# Mutating a nanobody against a peptidase A2 domain-containing protein

The target is a peptidase A2 domain-containing protein from the TACK group: MAHIYADIEVIGSRGRKTLEKILIDTGATFTVLPKEIIDEIGAIKIPVEPIEVELGDGRRIKAELYSIGIKFRSREGGTIAISFPGAKLVIGIRTLEDLGLKPNPITGEIEEERPPGVAYFYHIYRTMSRNLVSNIYENIVADM

The starting nanobody, numbered sequentially along its chain, is: EVQLVESGGGLVQAGGSLRLSCVASGIKRPSQLTAWYRQPPGNERDWVATILDSKIIYADSVKGRFTVSRDNAKNTLYLQMNSLEPEDTATYYCWDNSNFIWGQGTLVTVSS

Folding the sequences together gives this model.
Amino acid sequence: MAHIYADIEVIGSRGRKTLEKILIDTGATFTVLPKEIIDEIGAIKIPVEPIEVELGDGRRIKAELYSIGIKFRSREGGTIAISFPGAKLVIGIRTLEDLGLKPNPITGEIEEERPPGVAYFYHIYRTMSRNLVSNIYENIVADM
Amino acid sequence: EVQLVESGGGLVQAGGSLRLSCVASGIKRPSQLTAWYRQPPGNERDWVATILDSKIIYADSVKGRFTVSRDNAKNTLYLQMNSLEPEDTATYYCWDNSNFIWGQGTLVTVSS
């Protein structure tokens, strides 16, 4: 399988940073940012208990969660990133979903799963729990 | 355009109560995380409470005094503030992670 890379911009409370040729790891749930980038952009720490994550070598560690802005091509929005000691920068599958994107395993390219900024077919194609969808989901569907 | 508008701030005496509202309009994507923050005069923005999925977490300084609730039909997040202290004086902001935006803020002043 070909590796998938992307040029992205990460955005925090103090600034933003362009990152080039970043691996998209579809086996990673969350985007991972090194602490240095977290500090540089002023990413907003999510004040929940650290979550347990399993590394590629099978170790389990605790990771802190951060809120970041992310821009990729013509899409932008908020996503959740994690950080822990020794973290290497990867884009996780949840970030692609947050932007309405999906990897194409045949071409190794990133494709649109839904129109930018519009979720009018989102209800039809996927079941979303209310825990993952804000109260605004009902207004978007109602406008359709 | 996505907007968050806070309201309900004002002047209140210590020991009093206020209820803040955060109304979301123009939403294009569902939010998985929302929060209340506050910025005391001359200070940095402090965390107050977070709503992540169905879990609500409060800062220790407000736990037991502040309560977050939501009205799904009105797309409105509330912050009920009881037993207010002068140290609670701040501009209160709501935050929407998925849309990556702050509201304009609403000023709460707690007098002795």

Every structure and every effect on binding below is a computational prediction, not a measurement.

## Trial 1: S31V/S54D

Is S31V/S54D worth making in the binder? Probably not; binding is predicted to fall sharply. Neither serine, in CDR1 and CDR2 respectively, has a steady target contact, yet the variant cannot be placed reliably on the target. The contacts do not explain this loss.

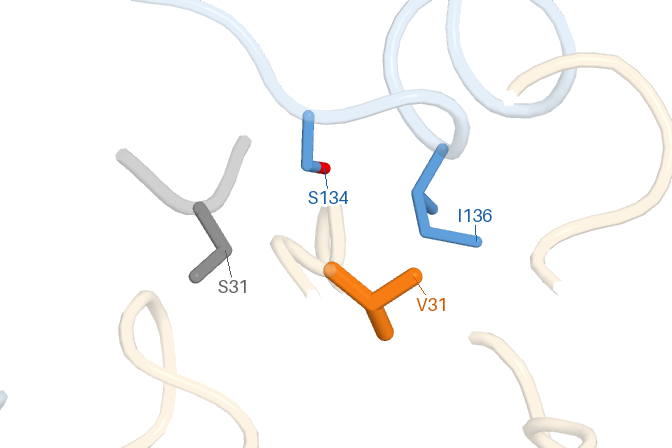
S31V is shown near target S134 and I136, with the old side chain gray, the new one orange and target residues blue. These views use one predicted model apiece and draw its polar contacts as dashes; the discussion ignores those that don't recur across predictions.

## Trial 2: F100S

True or false: F100S weakens predicted binding. True, and by a wide margin. In CDR3, F100 rests against target strand residues I11, I68, G69 and G78; with serine, no convincing complex forms. Glycines leave backbone exposed for a flat ring to cover, which a small polar side chain probably cannot do.

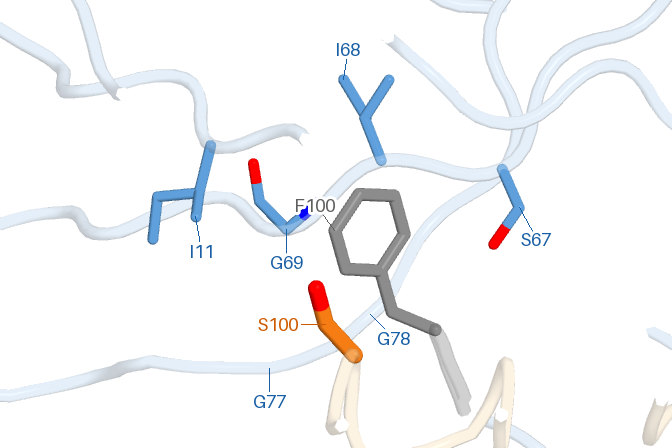
F100S is shown with target I11, I68, G69 and G78.

## Trial 3: S31L/L52Y

Does S31L/L52Y reduce affinity for the target? Yes, it is predicted to. Binder S31 has no steady partner, while L52 in CDR2 grazes target V48 and I80. The variant's placement is uncertain. Tyrosine may fit poorly there, but the two mutations' effects cannot be separated.

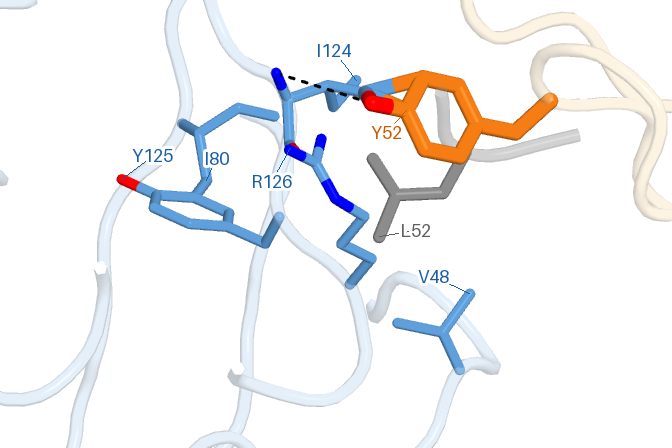
L52Y is shown with target V48, I80 and Y125.

## Trial 4: Q32S/S54Q

Would Q32S/S54Q be worthwhile? Not for binding; essentially no change is expected, and the starting design remains the current lead. Q32 in CDR1 hydrogen-bonds to target R94, which serine only brushes in a shifted pose. Binder position 54 has no steady contact either way. The hydrogen bond therefore seems dispensable.

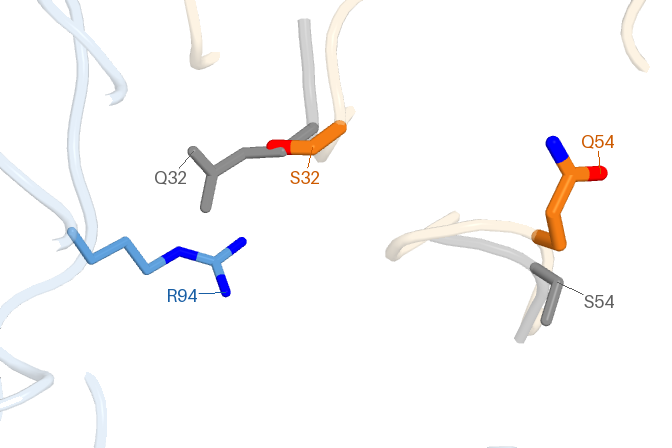
Q32S/S54Q is shown with target R94.

## Trial 5: P30L/F100S

True or false: P30L/F100S makes a weaker binder. True; it is predicted to be much weaker. P30 in CDR1 lies against target S134, and binder F100 covers the patch around target I68. The variant has no dependable pose. Since F100S alone causes a large loss, this says little about P30L.

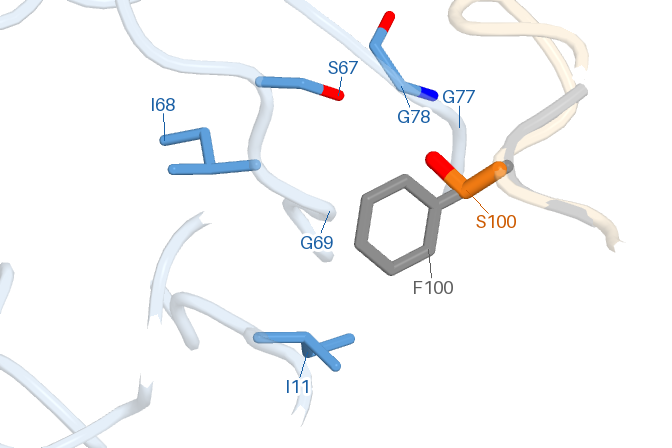
F100S is shown with target I11, S67, I68 and G69.

## Trial 6: S31I/N97D

Does S31I/N97D lower affinity? Yes, computed affinity drops steeply. Binder S31 lacks a steady contact, but N97 in CDR3 hydrogen-bonds to S67 on a target strand. Aspartate keeps asparagine's shape while trading its hydrogen-bond donor for a negative charge. That may be why no clear binding mode emerges, although S31I could contribute.

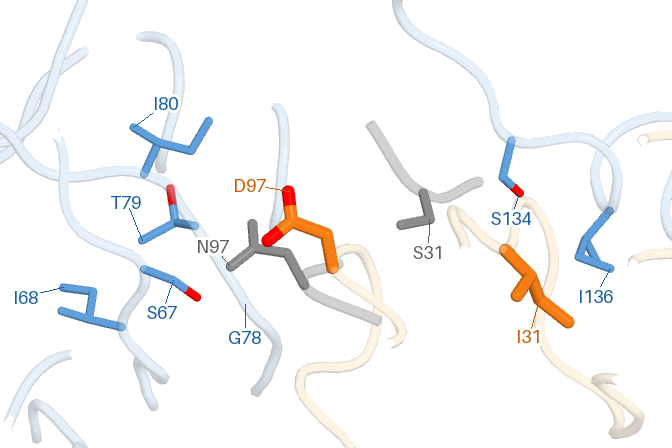
S31I/N97D is shown with target S67, G78, S134 and I136.

## Trial 7: L52M

Is L52M worth adopting? Probably not; weaker binding is predicted. Binder L52 lightly touches target V48 and I80, and with methionine the complex becomes uncertain. Both side chains are hydrophobic, so leucine's branched, less flexible shape may matter, though such faint contacts are thin evidence.

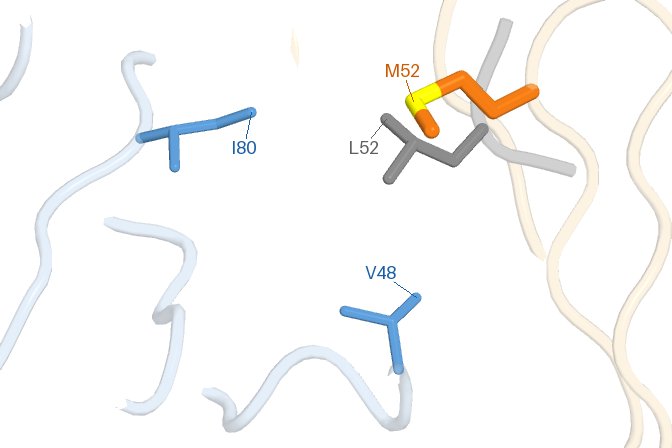
L52M is shown with target V48 and I80.

## Trial 8: N97S

True or false: N97S weakens binding. True; a large loss is predicted. This mutation isolates the binder residue that hydrogen-bonds to target S67, and the variant finds no reliable placement. Serine can also form hydrogen bonds, but it may be too short to make this one.

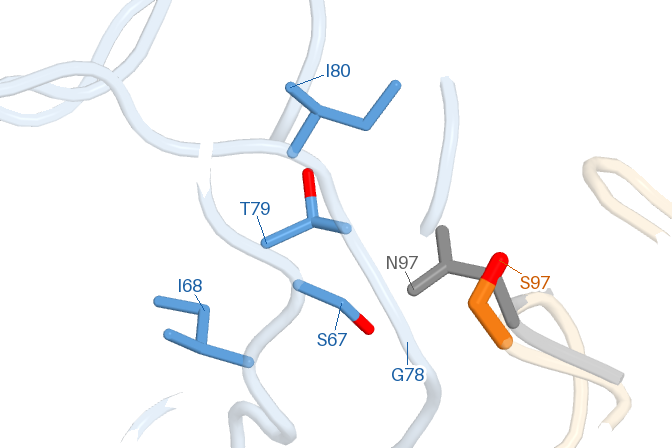
N97S is shown with target S67, G78, T79 and I80.

## Trial 9: L52E/S54I

Does L52E/S54I cost the binder affinity? Yes, a great deal, according to the prediction. Binder L52 skims target V48 and I80, S54 has no steady partner, and the variant's pose is unresolved. A charge beside those hydrophobic residues is plausibly unfavorable, but neither mutation is tested alone.

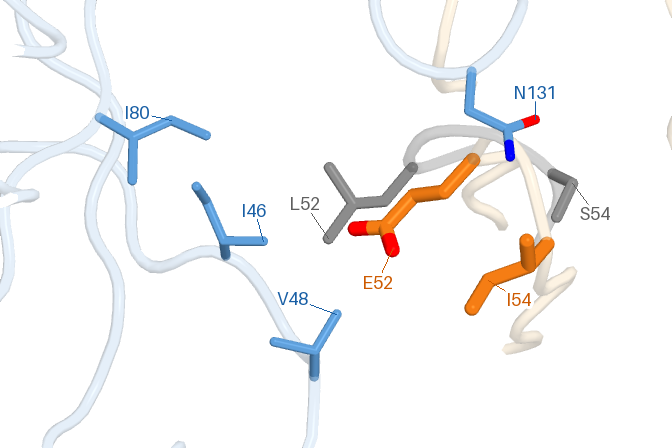
L52E/S54I is shown with target I46, V48, I80 and N131.

## Trial 10: D53L

Would D53L pay off? Probably not; binding is expected to decline. D53 in CDR2 makes no lasting contact with the target, yet replacing it with hydrophobic leucine leaves the docking in doubt. The contacts offer no explanation.

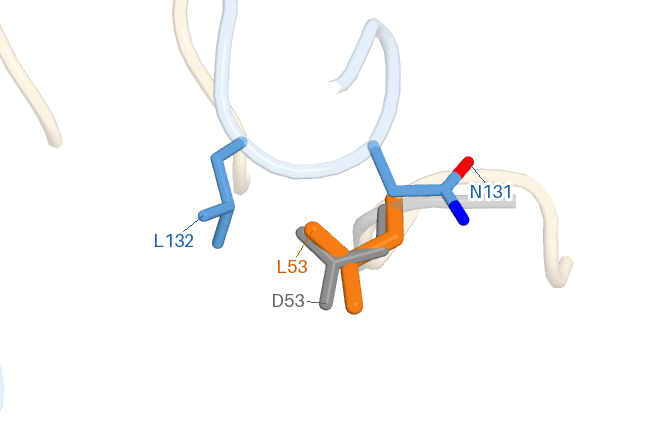
D53L is shown with target N131 and L132.

## Trial 11: K28Y/W95L

True or false: K28Y/W95L loosens binding. True, modelled binding is weaker. K28 in CDR1 leans on target G117, and W95 in CDR3 on the target loop residue I44. The variant yields no trustworthy complex. Leucine may cover I44 less well than tryptophan's broad ring, though either mutation could be responsible.

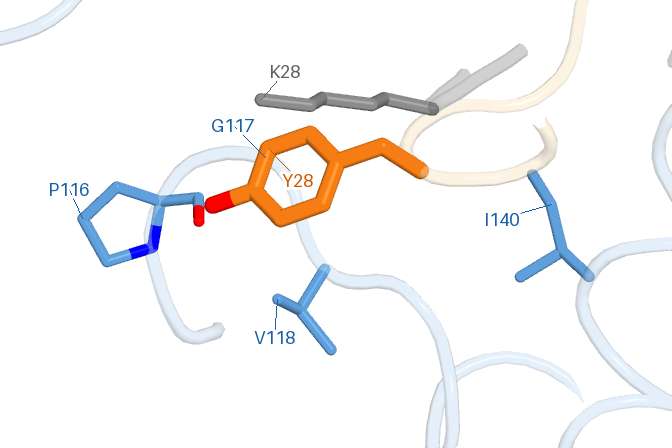
K28Y is shown with target P116, G117 and V118.

## Trial 12: S98A/N99Q

Does S98A/N99Q reduce affinity? No, it raises predicted affinity, and the variant becomes the current lead. In CDR3, A98 keeps serine's backbone-to-backbone hydrogen bond with target G78, a bond that needs no side-chain hydroxyl. Binder position 99 still has no steady contact. The pose shifts, and binder R29 gains a hydrogen bond to the backbone of target G78. The benefit may thus be indirect, and neither mutation can be credited alone.

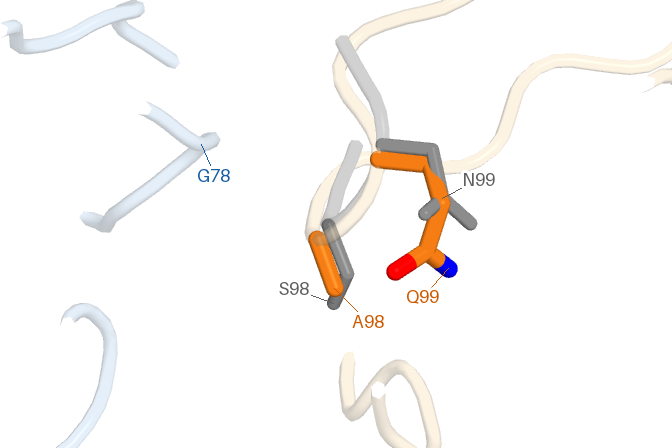
S98A/N99Q is shown with target G78.

## Trial 13: R29A/I57A

Is R29A/I57A worth adding? Probably not; binding is predicted to fall below the current lead's. R29 in CDR1 hydrogen-bonds to the backbones of target G78 and D98 and forms a salt bridge with D98, despite lying near the like-charged target R114. In the variant's different pose, alanine merely grazes R114. In CDR2, position 57 contacts target V48 before and after, so losing arginine's polar contacts seems the likelier cause.

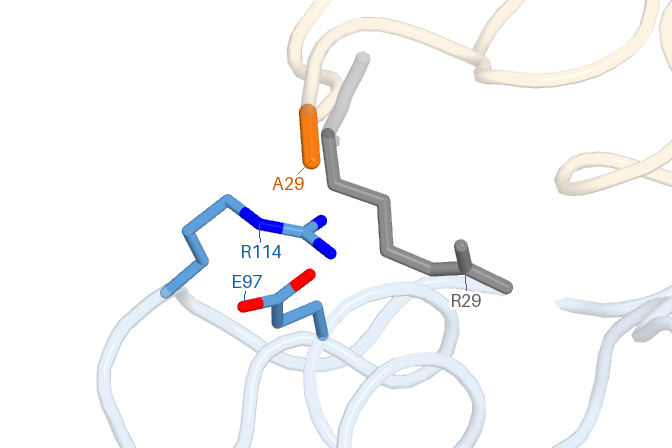
R29A is shown with target E97 and R114.

## Trial 14: K28I/L33V

True or false: K28I/L33V gives a weaker binder. True; the computed loss is large. Both mutations lie in CDR1. K28 brushes target G117 through Y120, whereas isoleucine brushes only A119 and Y120. Binder L33 sits firmly against target I46, but the shorter valine hardly reaches I46 or I80. That looser packing may drive the loss, which occurs even though the shifted pose separates binder R29 from target R114.

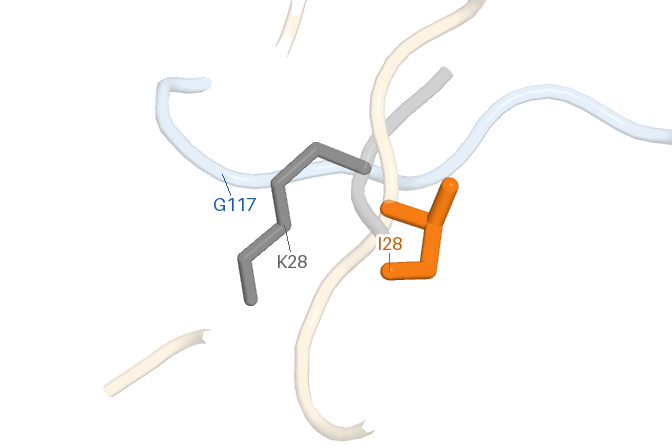
K28I is shown with target G117.

## Trial 15: F100G

Does F100G diminish affinity? Yes, predicted affinity falls greatly. Glycine removes the ring that covers target I11, I68, G69 and G78, and the binder no longer has a well-defined pose. Together with F100S, this suggests that the ring is a central hydrophobic anchor.

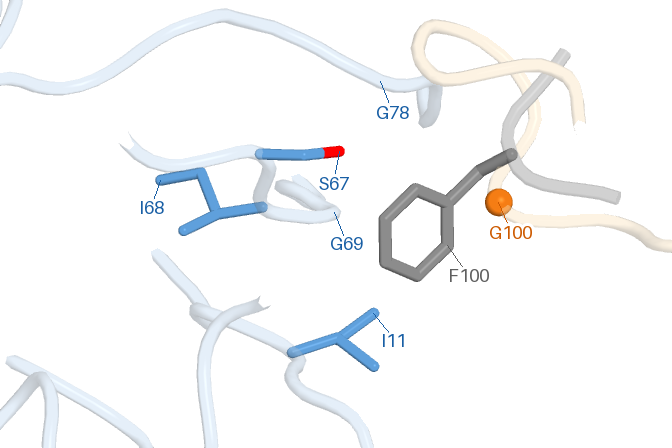
F100G is shown with target I11, I68, G69 and G78.

## Trial 16: Q32I/D53G

Is Q32I/D53G worth making? Probably, yes. A gain in binding is predicted, and both mutations join S98A/N99Q in the current lead. Beforehand, binder Q32 and D53 only skim target R94. Afterward, I32 nestles against the target strand residue I80, and G53 has no steady contact. The pose shifts, taking binder R29 away from target R114. Added hydrophobic contact and reduced repulsion could both help, but each mutation's share is unknown.

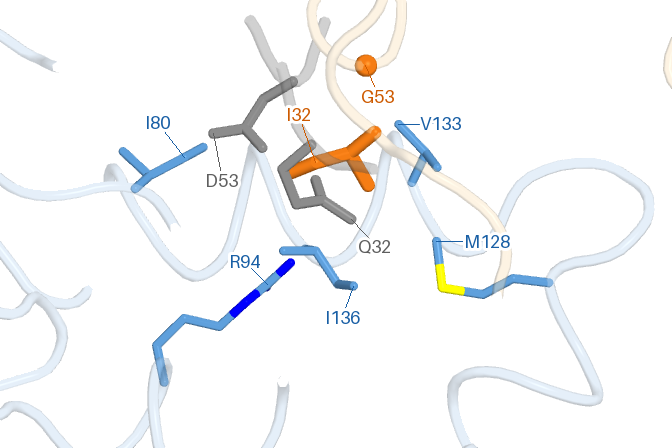
Q32I/D53G is shown with target I80, R94 and I136.

## Trial 17: N97A

True or false: N97A weakens the current lead's binding. True; a severe drop is predicted. Alanine cannot make asparagine's side-chain hydrogen bond to target S67 and scarcely touches it. As the pose shifts, binder R29 loses its backbone partners, target G78 and D98. New contacts from binder R29 and I32 to target Y122 apparently do not compensate.

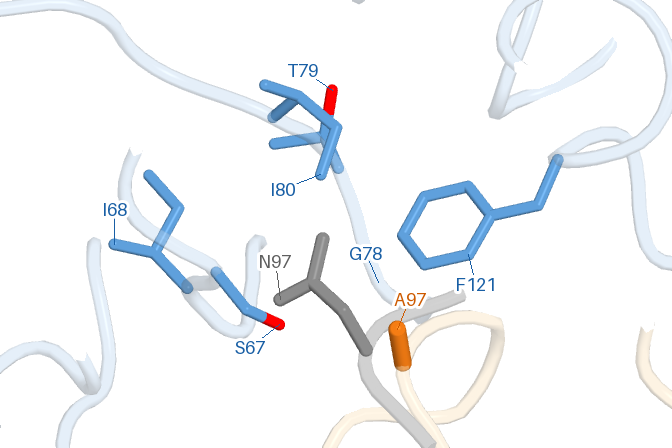
N97A is shown with target S67, G78, I80 and F121.

## Trial 18: N97H

Does N97H reduce affinity? No, it is predicted to raise it, and the mutation is carried forward. Histidine keeps the hydrogen bond to target S67 and also packs against S67, G78, T79, I80 and I140. In the shifted pose, binder I32 meets target N139, binder I57 meets target P47, and framework E44 forms a salt bridge with target R14. Binder R29 gives up its backbone hydrogen bonds to target G78 and D98 and its packing against D98.

Comparison with aspartate, serine and alanine suggests that this position needs a hydrogen-bond donor with enough reach. Histidine offers that plus a ring for packing.

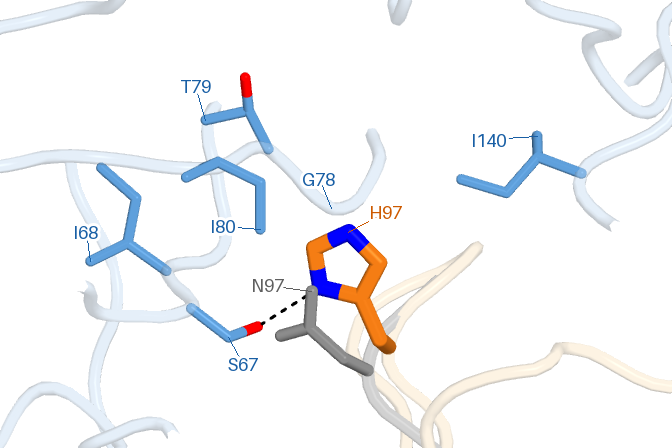
N97H is shown with target S67, G78, T79, I80 and I140.

## Q32I/D53G/N97H/S98A/N99Q

The best design overall combines these mutations. It has a confidently modelled interface and is predicted to bind far better than the starting nanobody.

Its sequence is: EVQLVESGGGLVQAGGSLRLSCVASGIKRPSILTAWYRQPPGNERDWVATILGSKIIYADSVKGRFTVSRDNAKNTLYLQMNSLEPEDTATYYCWDHAQFIWGQGTLVTVSS

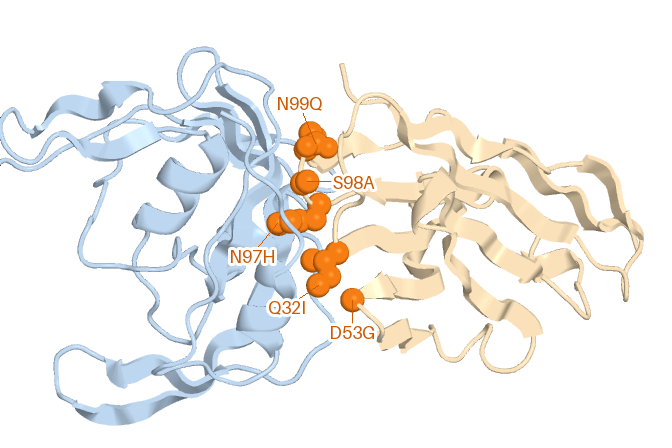
The whole final complex is shown with the target pale blue, the binder pale orange and the mutated side chains as orange spheres.

## What this target wants from a binder

The predictions favor a CDR3 fitted against the target's strands. It presents a large hydrophobic ring at position 100 over target I11, I68 and G69, a histidine at 97 that both packs and hydrogen-bonds to target S67, and a backbone at 98 paired with target G78.

Around that core, they favor largely hydrophobic contacts. Binder W95 and framework W102 cover target I44, binder L33 meets target I46, and binder W47, T50 and I57 gather on target P47. Binder I32 and L52 rest on target N139 and I136 respectively, while binder E44 pairs with target R14. Several of these roles are inferred from the modelled structure alone.

The predictions argue most clearly against small side chains at binder positions 97 and 100, and against replacing L52, even with methionine. Leucine at 53 is also disfavored, for unclear reasons. Evidence from paired mutations warns more tentatively against negative charge at 52 or 97 and against shrinking L33 or W95.